User: The target is a Sel1 repeat family protein from Gammaproteobacteria.

Target sequence: MSAADEMTLRSGVNAFESKQFATAMQLLSPLAEQGNAEAQYRVAIMHQNGLIGSADLQRAATMMQRAADQNHPLAQHGIGFMYMEGEGVRQDITQAIEWFEKAATQGLTGSLTTLGMIYQEGKGVPIDEAKAKAYYQQAGFEM

Starting nanobody, numbered sequentially: QVQLQESGGGLVQAGGSLRLSCAASGNRYLTYEMGWYRQAPGKEREFVAAIYPPGLTKYADSVKGRFTISRDNAKNTVYLQMNSLKPEDTAVYYCASNVDFYWGQGTQVTVSS

Predicted structure:
């Protein structure tokens, strides 16, 4: 990534974090189209939550998936959530679990606790208390 | 459109208590990790507390035993109960979703000696 692209990314992320979403989209969208995973993730969030207008869940899922395919951990969790809820993609708990597990291997506490909840409650899978406990323990909780 | 709105800040004497609230629009925040962060003047934003599905919690060492994070799913609201407040707790407190890197506007907490 060029120095100019790195500065544009930093400015776009700063705009996003300052809730200047129109500016963030203007700066990040070209980088997302060029394949920048962080830009793709933030563009996905803006579409998913309607931060620049009406939500566009299909566009959100497309961008989230692209960032997830590049091992962006928050995008892996995000696409896992989208599969779990059927947001912009057909609901598919098997895909959701696979993506949450990828995010979990990168240390995301929220992905581990979500996996724990899936098996504790039997969300599209049989209840498995031992597996749920193992995920919670990996997340740093005493069970 | 998803929004986070903090409230409950104010001026309080050392040893006092405050309860912060974070109202969320949208159902994503009911099923995701939510957190409280704070930023004192001249310092970087720091982690305070987080709540994870199905209600598991983590705290910064500096607030453990004094602060309690909780969630009311019926009201789509996350709370931070702050007890035994100290002057070093003075900061702007932000509610956040760590999944979305999305912050509220913040609420000022000022603890006087």
């Amino acid at each position: 990534m060029s120095a100019a692209d790195e500065m544009t990314l930093r400015s776009g992320v700063n705009a996003f974090e300052s809730k200047q979403f129109a500016t963030a989209m203007q700066l990040l969208s070209p980088l997302a189209e060029q394949g920048n995973a962080e830009a793709q993730y933030r563009v996905a969030i803006m579409h998913q939550n309607g931060l620049i207008g009406s939500a566009d869940l299909q566009r959100a899922a497309t961008m989230m998936q692209r960032a997830a395919d590049q091992n962006h951990p928050l995008a892996q969790h995000g696409i896992g959530f989208m599969y779990m809820e059927g947001e912009g993609v057909r609901q598919d708990i098997t895909q959701a679990i696979e993506w949450f597990e990828k995010a979990a291997t990168q240390g995301l506490t929220g992905s581990l606790t979500t996996l724990g909840m899936i098996y504790q409650e039997g969300k599209g899978v049989p209840i498995d208390e031992a597996k749920a406990k193992a995920y919670y323990q990996q997340a740093g909780f005493e069970m | 459109q998803v929004q986070l709105q903090e409230s409950g800040g104010g001026l309080v004497q050392a040893g006092g208590s405050l309860r912060l609230s974070c109202a969320a629009s949208g159902n994503r925040y009911l099923t995701y990790e939510m957190g409280w962060y704070r930023q004192a003047p001249g310092k970087e934003r720091e982690f305070v507390a987080a709540i994870y599905p199905p209600g598991l919690t983590k705290y910064a060492d500096s607030v453990k035993g004094r602060f309690t994070i909780s969630r009311d799913n019926a009201k789509n609201t996350v709370y931070l109960q702050m007890n035994s407040l100290k002057p070093e707790d003075t900061a702007v407190y932000y509610c956040a979703s760590n999944v979305d890197f999305y912050w509220g506007q913040g609420t000022q907490v000022t603890v006087s000696s």

Expert: All structures and binding outcomes here are computed predictions, not measurements.

User: What does Pro53Asp/Asp100Glu do to the nanobody? In CDR2, Pro53 hydrogen-bonds through its backbone to target Thr113; in CDR3, Asp100 grazes target Phe16.

Expert: The pair is predicted to be deleterious. Asp53 loses that bond and Glu100 finds no stable partner. A carboxylate may be unwelcome beside the target's nonpolar Met117.

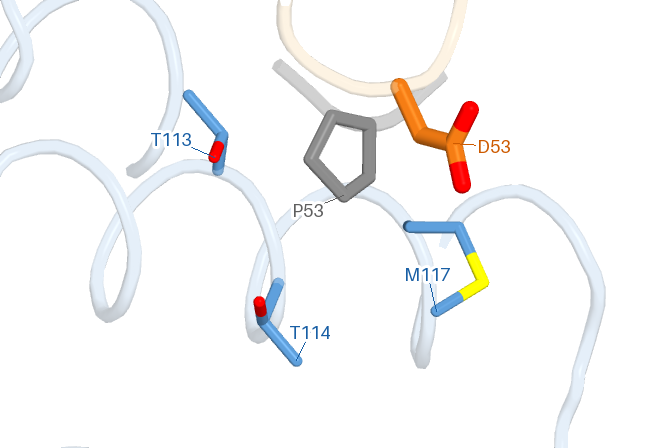
Pro53Asp near Thr113 and Met117, with the old side chain gray, the new one orange and target residues blue. The close-ups each come from a single predicted structure, whose polar contacts are dashed; the text goes by what most predictions agree on, which may be fewer bonds.

User: What about Pro54Ile/Tyr102Lys? Pro54 rests on target Tyr136, and Tyr102 on target Phe21 and Leu51.

Expert: This variant is predicted to bind far worse. No reliable pose emerges, so contacts cannot explain the drop.

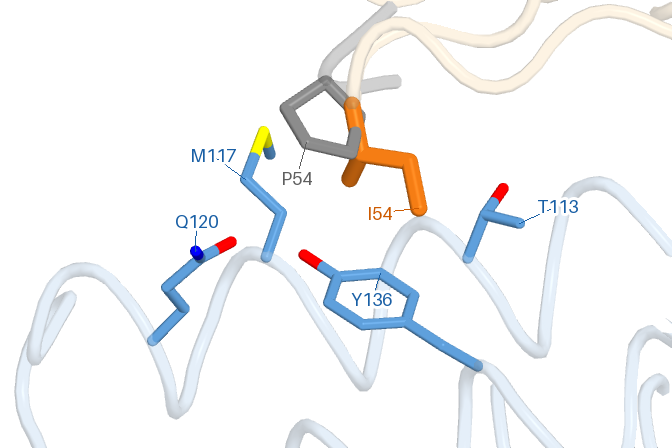
Pro54Ile overlaid on the parent's pose, near target Met117 and Tyr136.

User: And Tyr52Phe/Asp100Gly? Tyr52 lies against target Thr109, Gly110, Thr113 and Phe141, while Asp100 skims Phe16.

Expert: The step is predicted to be neutral, so the parent sequence stays. Phe52 keeps all four contacts, suggesting the hydroxyl is dispensable. Gly100 only brushes target Tyr41 and Ile45.

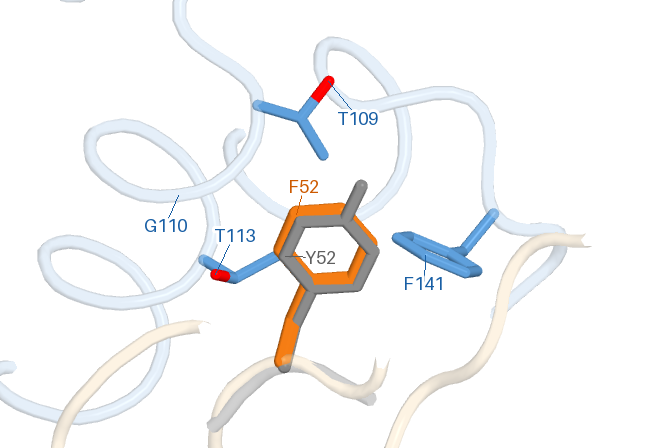
Tyr52Phe beside target Thr109, Gly110, Thr113 and Phe141.

User: How does Phe101Met/Tyr102Trp fare? Phe101 meets target Tyr41, Arg42 and Leu74; Tyr102 meets Phe21 and Leu51.

Expert: Predicted binding is about the same, and the swaps are not kept. Both new residues make only glancing contact, so the lack of a penalty is unexplained.

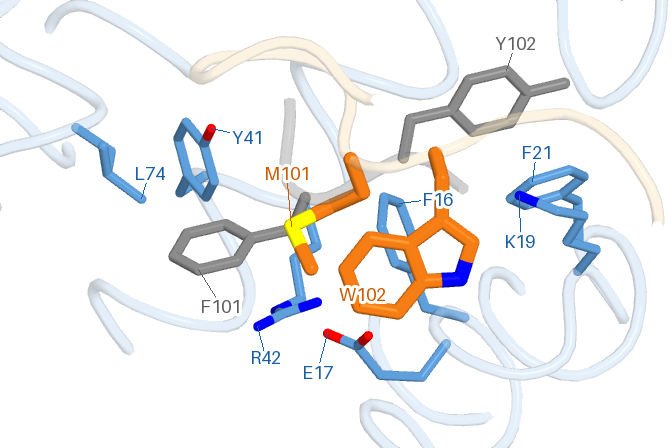
Phe101Met/Tyr102Trp near target Phe16, Lys19, Phe21 and Tyr41.

User: What about Glu33Tyr/Leu56Phe? Glu33 in CDR1 has no stable partner, and Leu56 touches target Thr113, Tyr136 and Phe141.

Expert: This is a poorer predicted binder. Tyr33 also finds no partner, while Phe56 trades target Thr113 for Met143. The ring may fit less well than leucine, though either swap could be responsible.

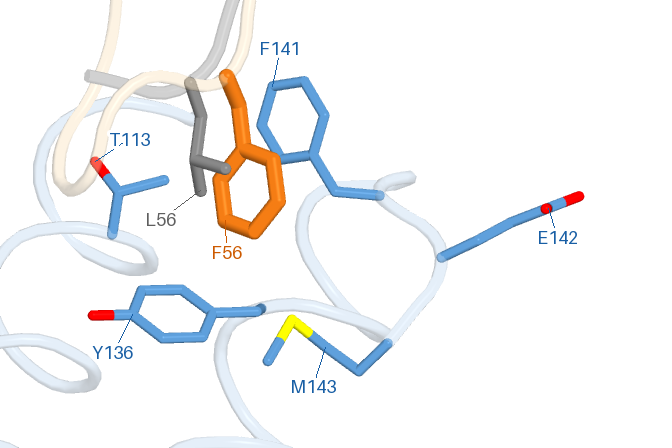
Leu56Phe among target Thr113, Tyr136, Phe141 and Met143.

User: And Leu30Ile/Pro53Leu? Leu30 makes no lasting contact, and Pro53 has its backbone bond to target Thr113.

Expert: The variant is predicted to bind far better and becomes the parent sequence. Leu53 keeps the bond and reaches target Phe81 and Met117, plausibly covering a hydrophobic patch. The nanobody's Glu33 gains a hydrogen bond to target His77. Ile30 stays out of contact, but an indirect contribution remains possible.

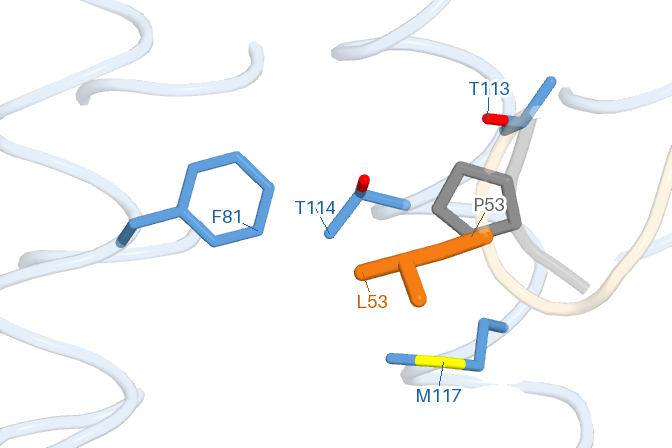
Pro53Leu beside target Phe81, Thr113 and Met117.

User: What does Tyr29Arg/Asp100Ser do? Tyr29 lies against target Phe81, Glu85 and Glu87. Asp100 now touches target Ile45 and hydrogen-bonds to Asn49.

Expert: It is expected to be a much stronger binder, and both swaps enter the parent sequence. Arg29 takes over the salt bridge to target Glu87 from Arg28, which now pairs with Glu85. Tyr32 also hydrogen-bonds to target Glu85, and Ser100 holds Asn49 through its backbone. Adding a positive charge and removing a negative one probably suits this acidic patch.

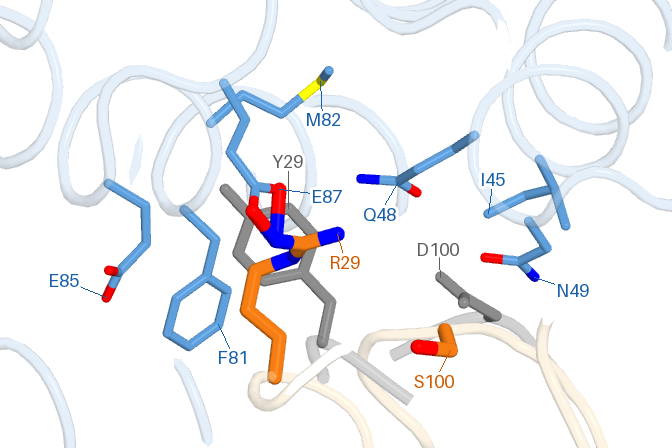
Tyr29Arg/Asp100Ser near target Asn49, Glu85 and Glu87.

User: And Arg29Lys/Tyr52Asn? Arg29 pairs with target Glu87, and Tyr52 covers Thr109, Gly110 and Thr113.

Expert: The pair is predicted to be strongly deleterious, and the pose shifts. Lys29 has no stable partner, while Asn52 touches target Phe141 instead. Arginine's reach, the aromatic ring or both may help seat the nanobody.

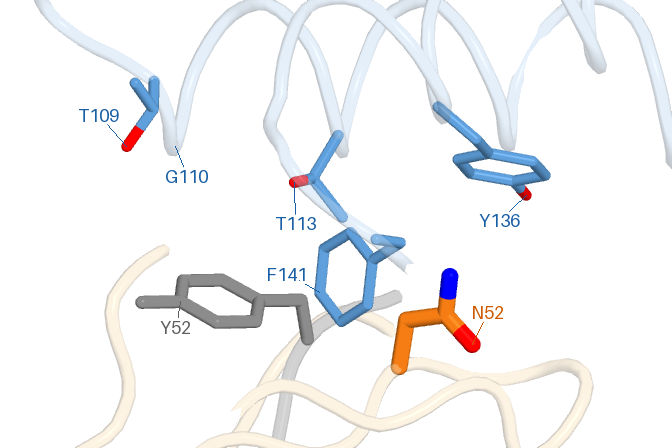
Tyr52Asn near target Thr109, Gly110, Thr113 and Phe141.

User: How about Pro54Gly/Phe101Asp? Pro54 contacts target Met117 and Tyr136; Phe101 sits among Phe16, Tyr41, Arg42, Ile45 and Leu74.

Expert: This is predicted to bind worse. Gly54 only grazes target Met117. Asp101 hydrogen-bonds to target Tyr41 and still touches Ile45, but loses the other three partners. One polar bond probably cannot offset the nonpolar packing lost at both sites.

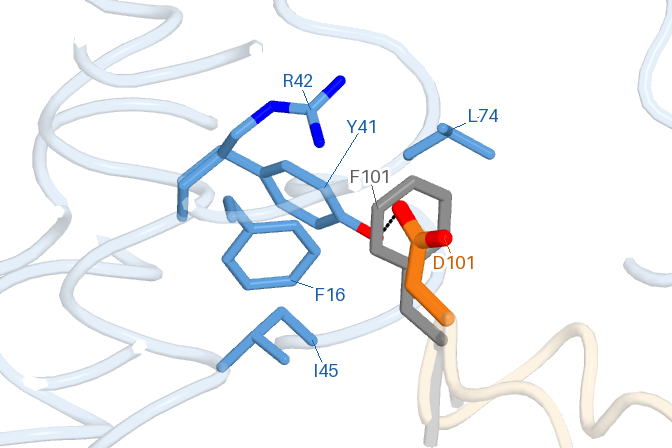
Phe101Asp among target Phe16, Tyr41, Arg42, Ile45 and Leu74.

User: And Arg28Gly/Pro54Gly? Arg28 forms a salt bridge with target Glu85, and Pro54 rests on Met117 and Tyr136.

Expert: A much weaker binder is expected. Gly28 loses the bridge, and Gly54 retains only faint contacts. Since the previous step shares Pro54Gly, Arg28Gly appears costlier than Phe101Asp, perhaps through lost charge and added flexibility.

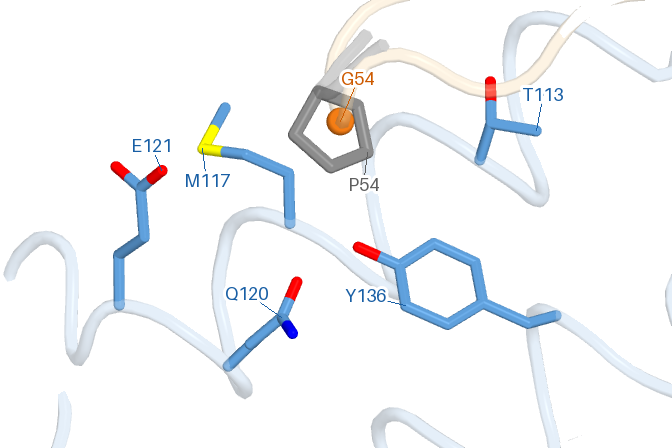
Pro54Gly near target Met117 and Tyr136.

User: What about Thr57Leu/Tyr102Phe? Thr57 brushes target Phe141, while Tyr102 lies against Lys19, Phe21 and Leu51.

Expert: That gives a far poorer predicted binder. Leu57 still only brushes Phe141, Phe102 moves to target Asn49, and the distant Arg29 loses its salt bridge. The contacts do not reveal which swap causes this rearrangement.

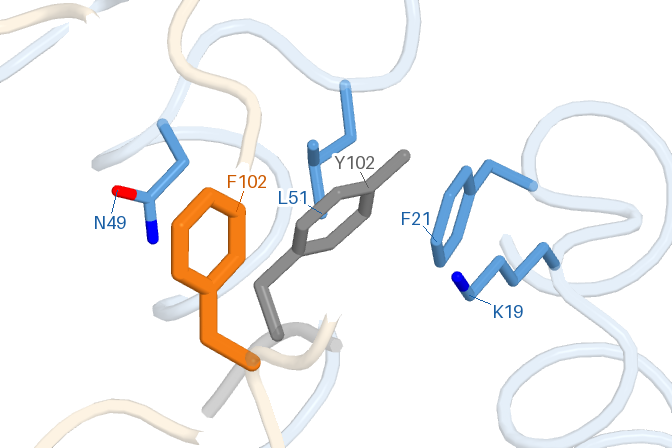
Tyr102Phe near target Lys19, Phe21, Asn49 and Leu51.

User: And Arg28Asn/Tyr32Leu? Arg28 pairs with target Glu85; Tyr32 hydrogen-bonds to that glutamate and leans on Phe81.

Expert: These swaps are predicted to be deleterious. Asn28 has no stable partner, and Leu32 just skims target Phe81. Losing both links to Glu85 is a likely reason.

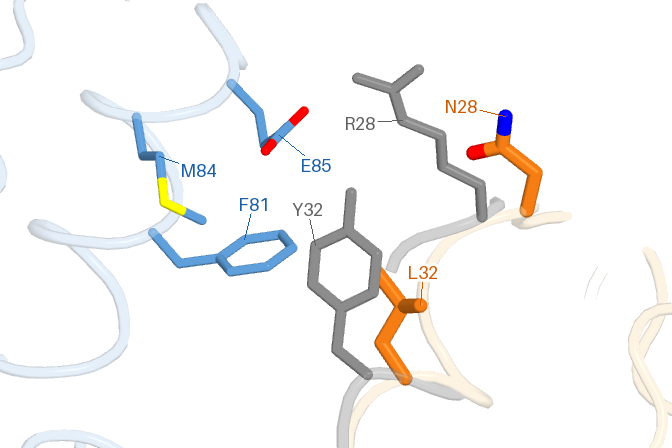
Arg28Asn/Tyr32Leu near target Phe81 and Glu85.

User: How does Val99Tyr/Tyr102Gln fare? Val99 touches target Phe81, and Tyr102 touches Lys19, Phe21 and Leu51.

Expert: It is expected to be a weaker binder. Tyr99 adds hydrogen bonds to target Gln48 and Glu87, but Gln102 keeps only Phe21. The nanobody's Val2 and Tyr32 also lose hydrogen bonds, so the new bonds may come at the expense of existing ones.

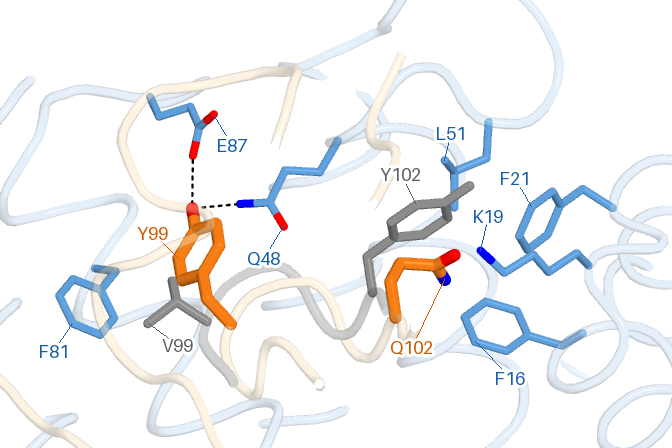
Val99Tyr/Tyr102Gln near target Phe21, Gln48, Phe81 and Glu87.

User: What about Thr57Leu/Tyr102Asn? Thr57 grazes target Phe141, and Tyr102 spans Lys19, Phe21 and Leu51.

Expert: The variant is predicted to bind far worse, with no dependable pose to interpret. Both steps containing Thr57Leu fall sharply, but both also replace Tyr102, so the cause stays open.

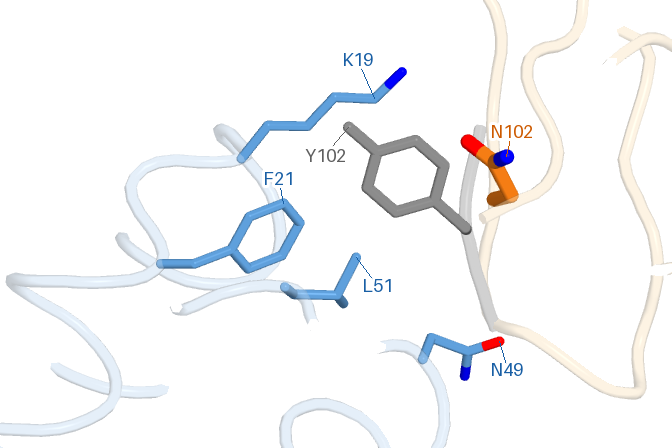
Tyr102Asn near target Lys19, Phe21 and Leu51.

User: And Pro54Tyr/Leu56Met? Pro54 meets target Met117 and Tyr136; Leu56 meets Thr113, Tyr136 and Phe141.

Expert: This is a much poorer predicted binder. Both positions keep their partners, Tyr54 adds target Gln120 and a hydrogen bond to Glu121, and Met56 adds Met143. However, Val2 loses target Asn49 and Arg29 stops packing against Glu87. Extra bulk in CDR2 may pull the nanobody off its other anchors.

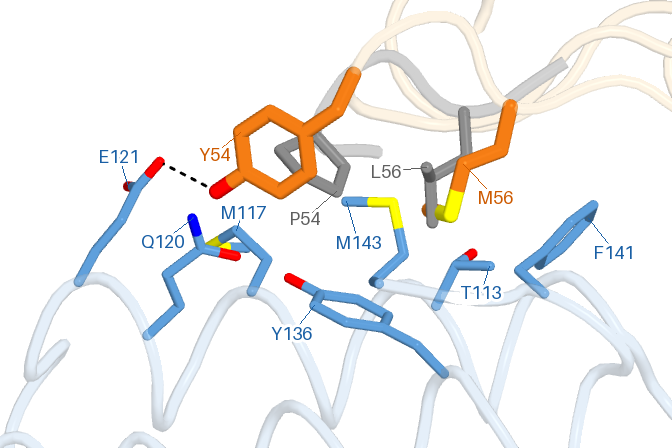
Pro54Tyr/Leu56Met near target Met117, Glu121, Tyr136 and Met143.

User: What does Tyr32Arg/Tyr102Asp do? Tyr32 contacts target Phe81 and Glu85, and Tyr102 contacts Lys19, Phe21 and Leu51.

Expert: The step is predicted to be strongly deleterious. Arg32 keeps Phe81 but forms no bridge to Glu85, and Asp102 merely grazes Lys19. Val2 and Ser100 lose their bonds to target Asn49. Complementary charge alone seems a poor substitute for these tyrosines.

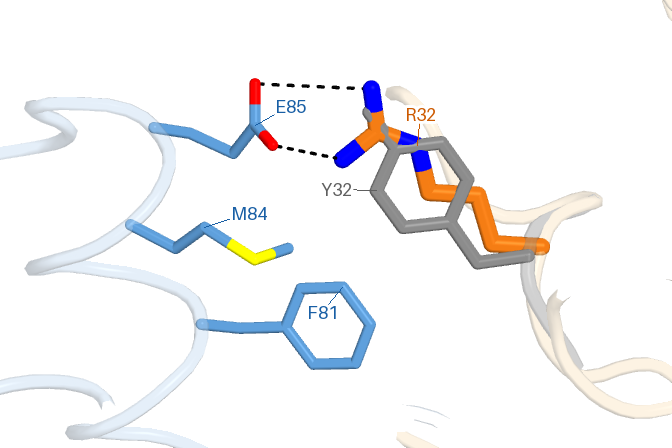
Tyr32Arg near target Phe81 and Glu85.

User: Which design is best overall, and what does this target want?

Expert: The parent sequence carrying Tyr29Arg/Leu30Ile/Pro53Leu/Asp100Ser is best. It is predicted to bind far better than the start, with a confidently modelled interface.

Final sequence: QVQLQESGGGLVQAGGSLRLSCAASGNRRITYEMGWYRQAPGKEREFVAAIYLPGLTKYADSVKGRFTISRDNAKNTVYLQMNSLKPEDTAVYYCASNVSFYWGQGTQVTVSS

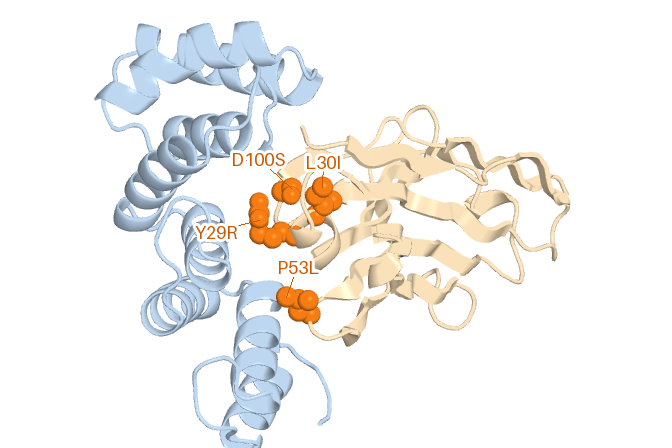
The final complex, with the target pale blue, the nanobody pale orange and side chains that differ from the start as orange spheres.

Every step changes two residues, so individual preferences are inferences. In CDR1, the predictions favor arginines at 28 and 29 facing target Glu85 and Glu87, with Tyr32 linking Phe81 and Glu85, and Glu33 bonding to His77.

In CDR2, they favor an aromatic ring at 52 over target Thr109 to Thr113, leucine at 53 against Phe81 and Met117, and compact Pro54 and Leu56 against Tyr136.

In CDR3, small, uncharged Ser100 joins framework Val2 in holding target Asn49. Phe101 and Tyr102 cover largely nonpolar surfaces around target Tyr41 and Phe21, although a methionine and tryptophan pair is tolerated in the starting design.

The predictions argue against acidic residues at 53 and 101, charged or small polar residues at 102, glycine or bulk at 54, and new contacts gained at the cost of the links to target Asn49, Glu85 and Glu87.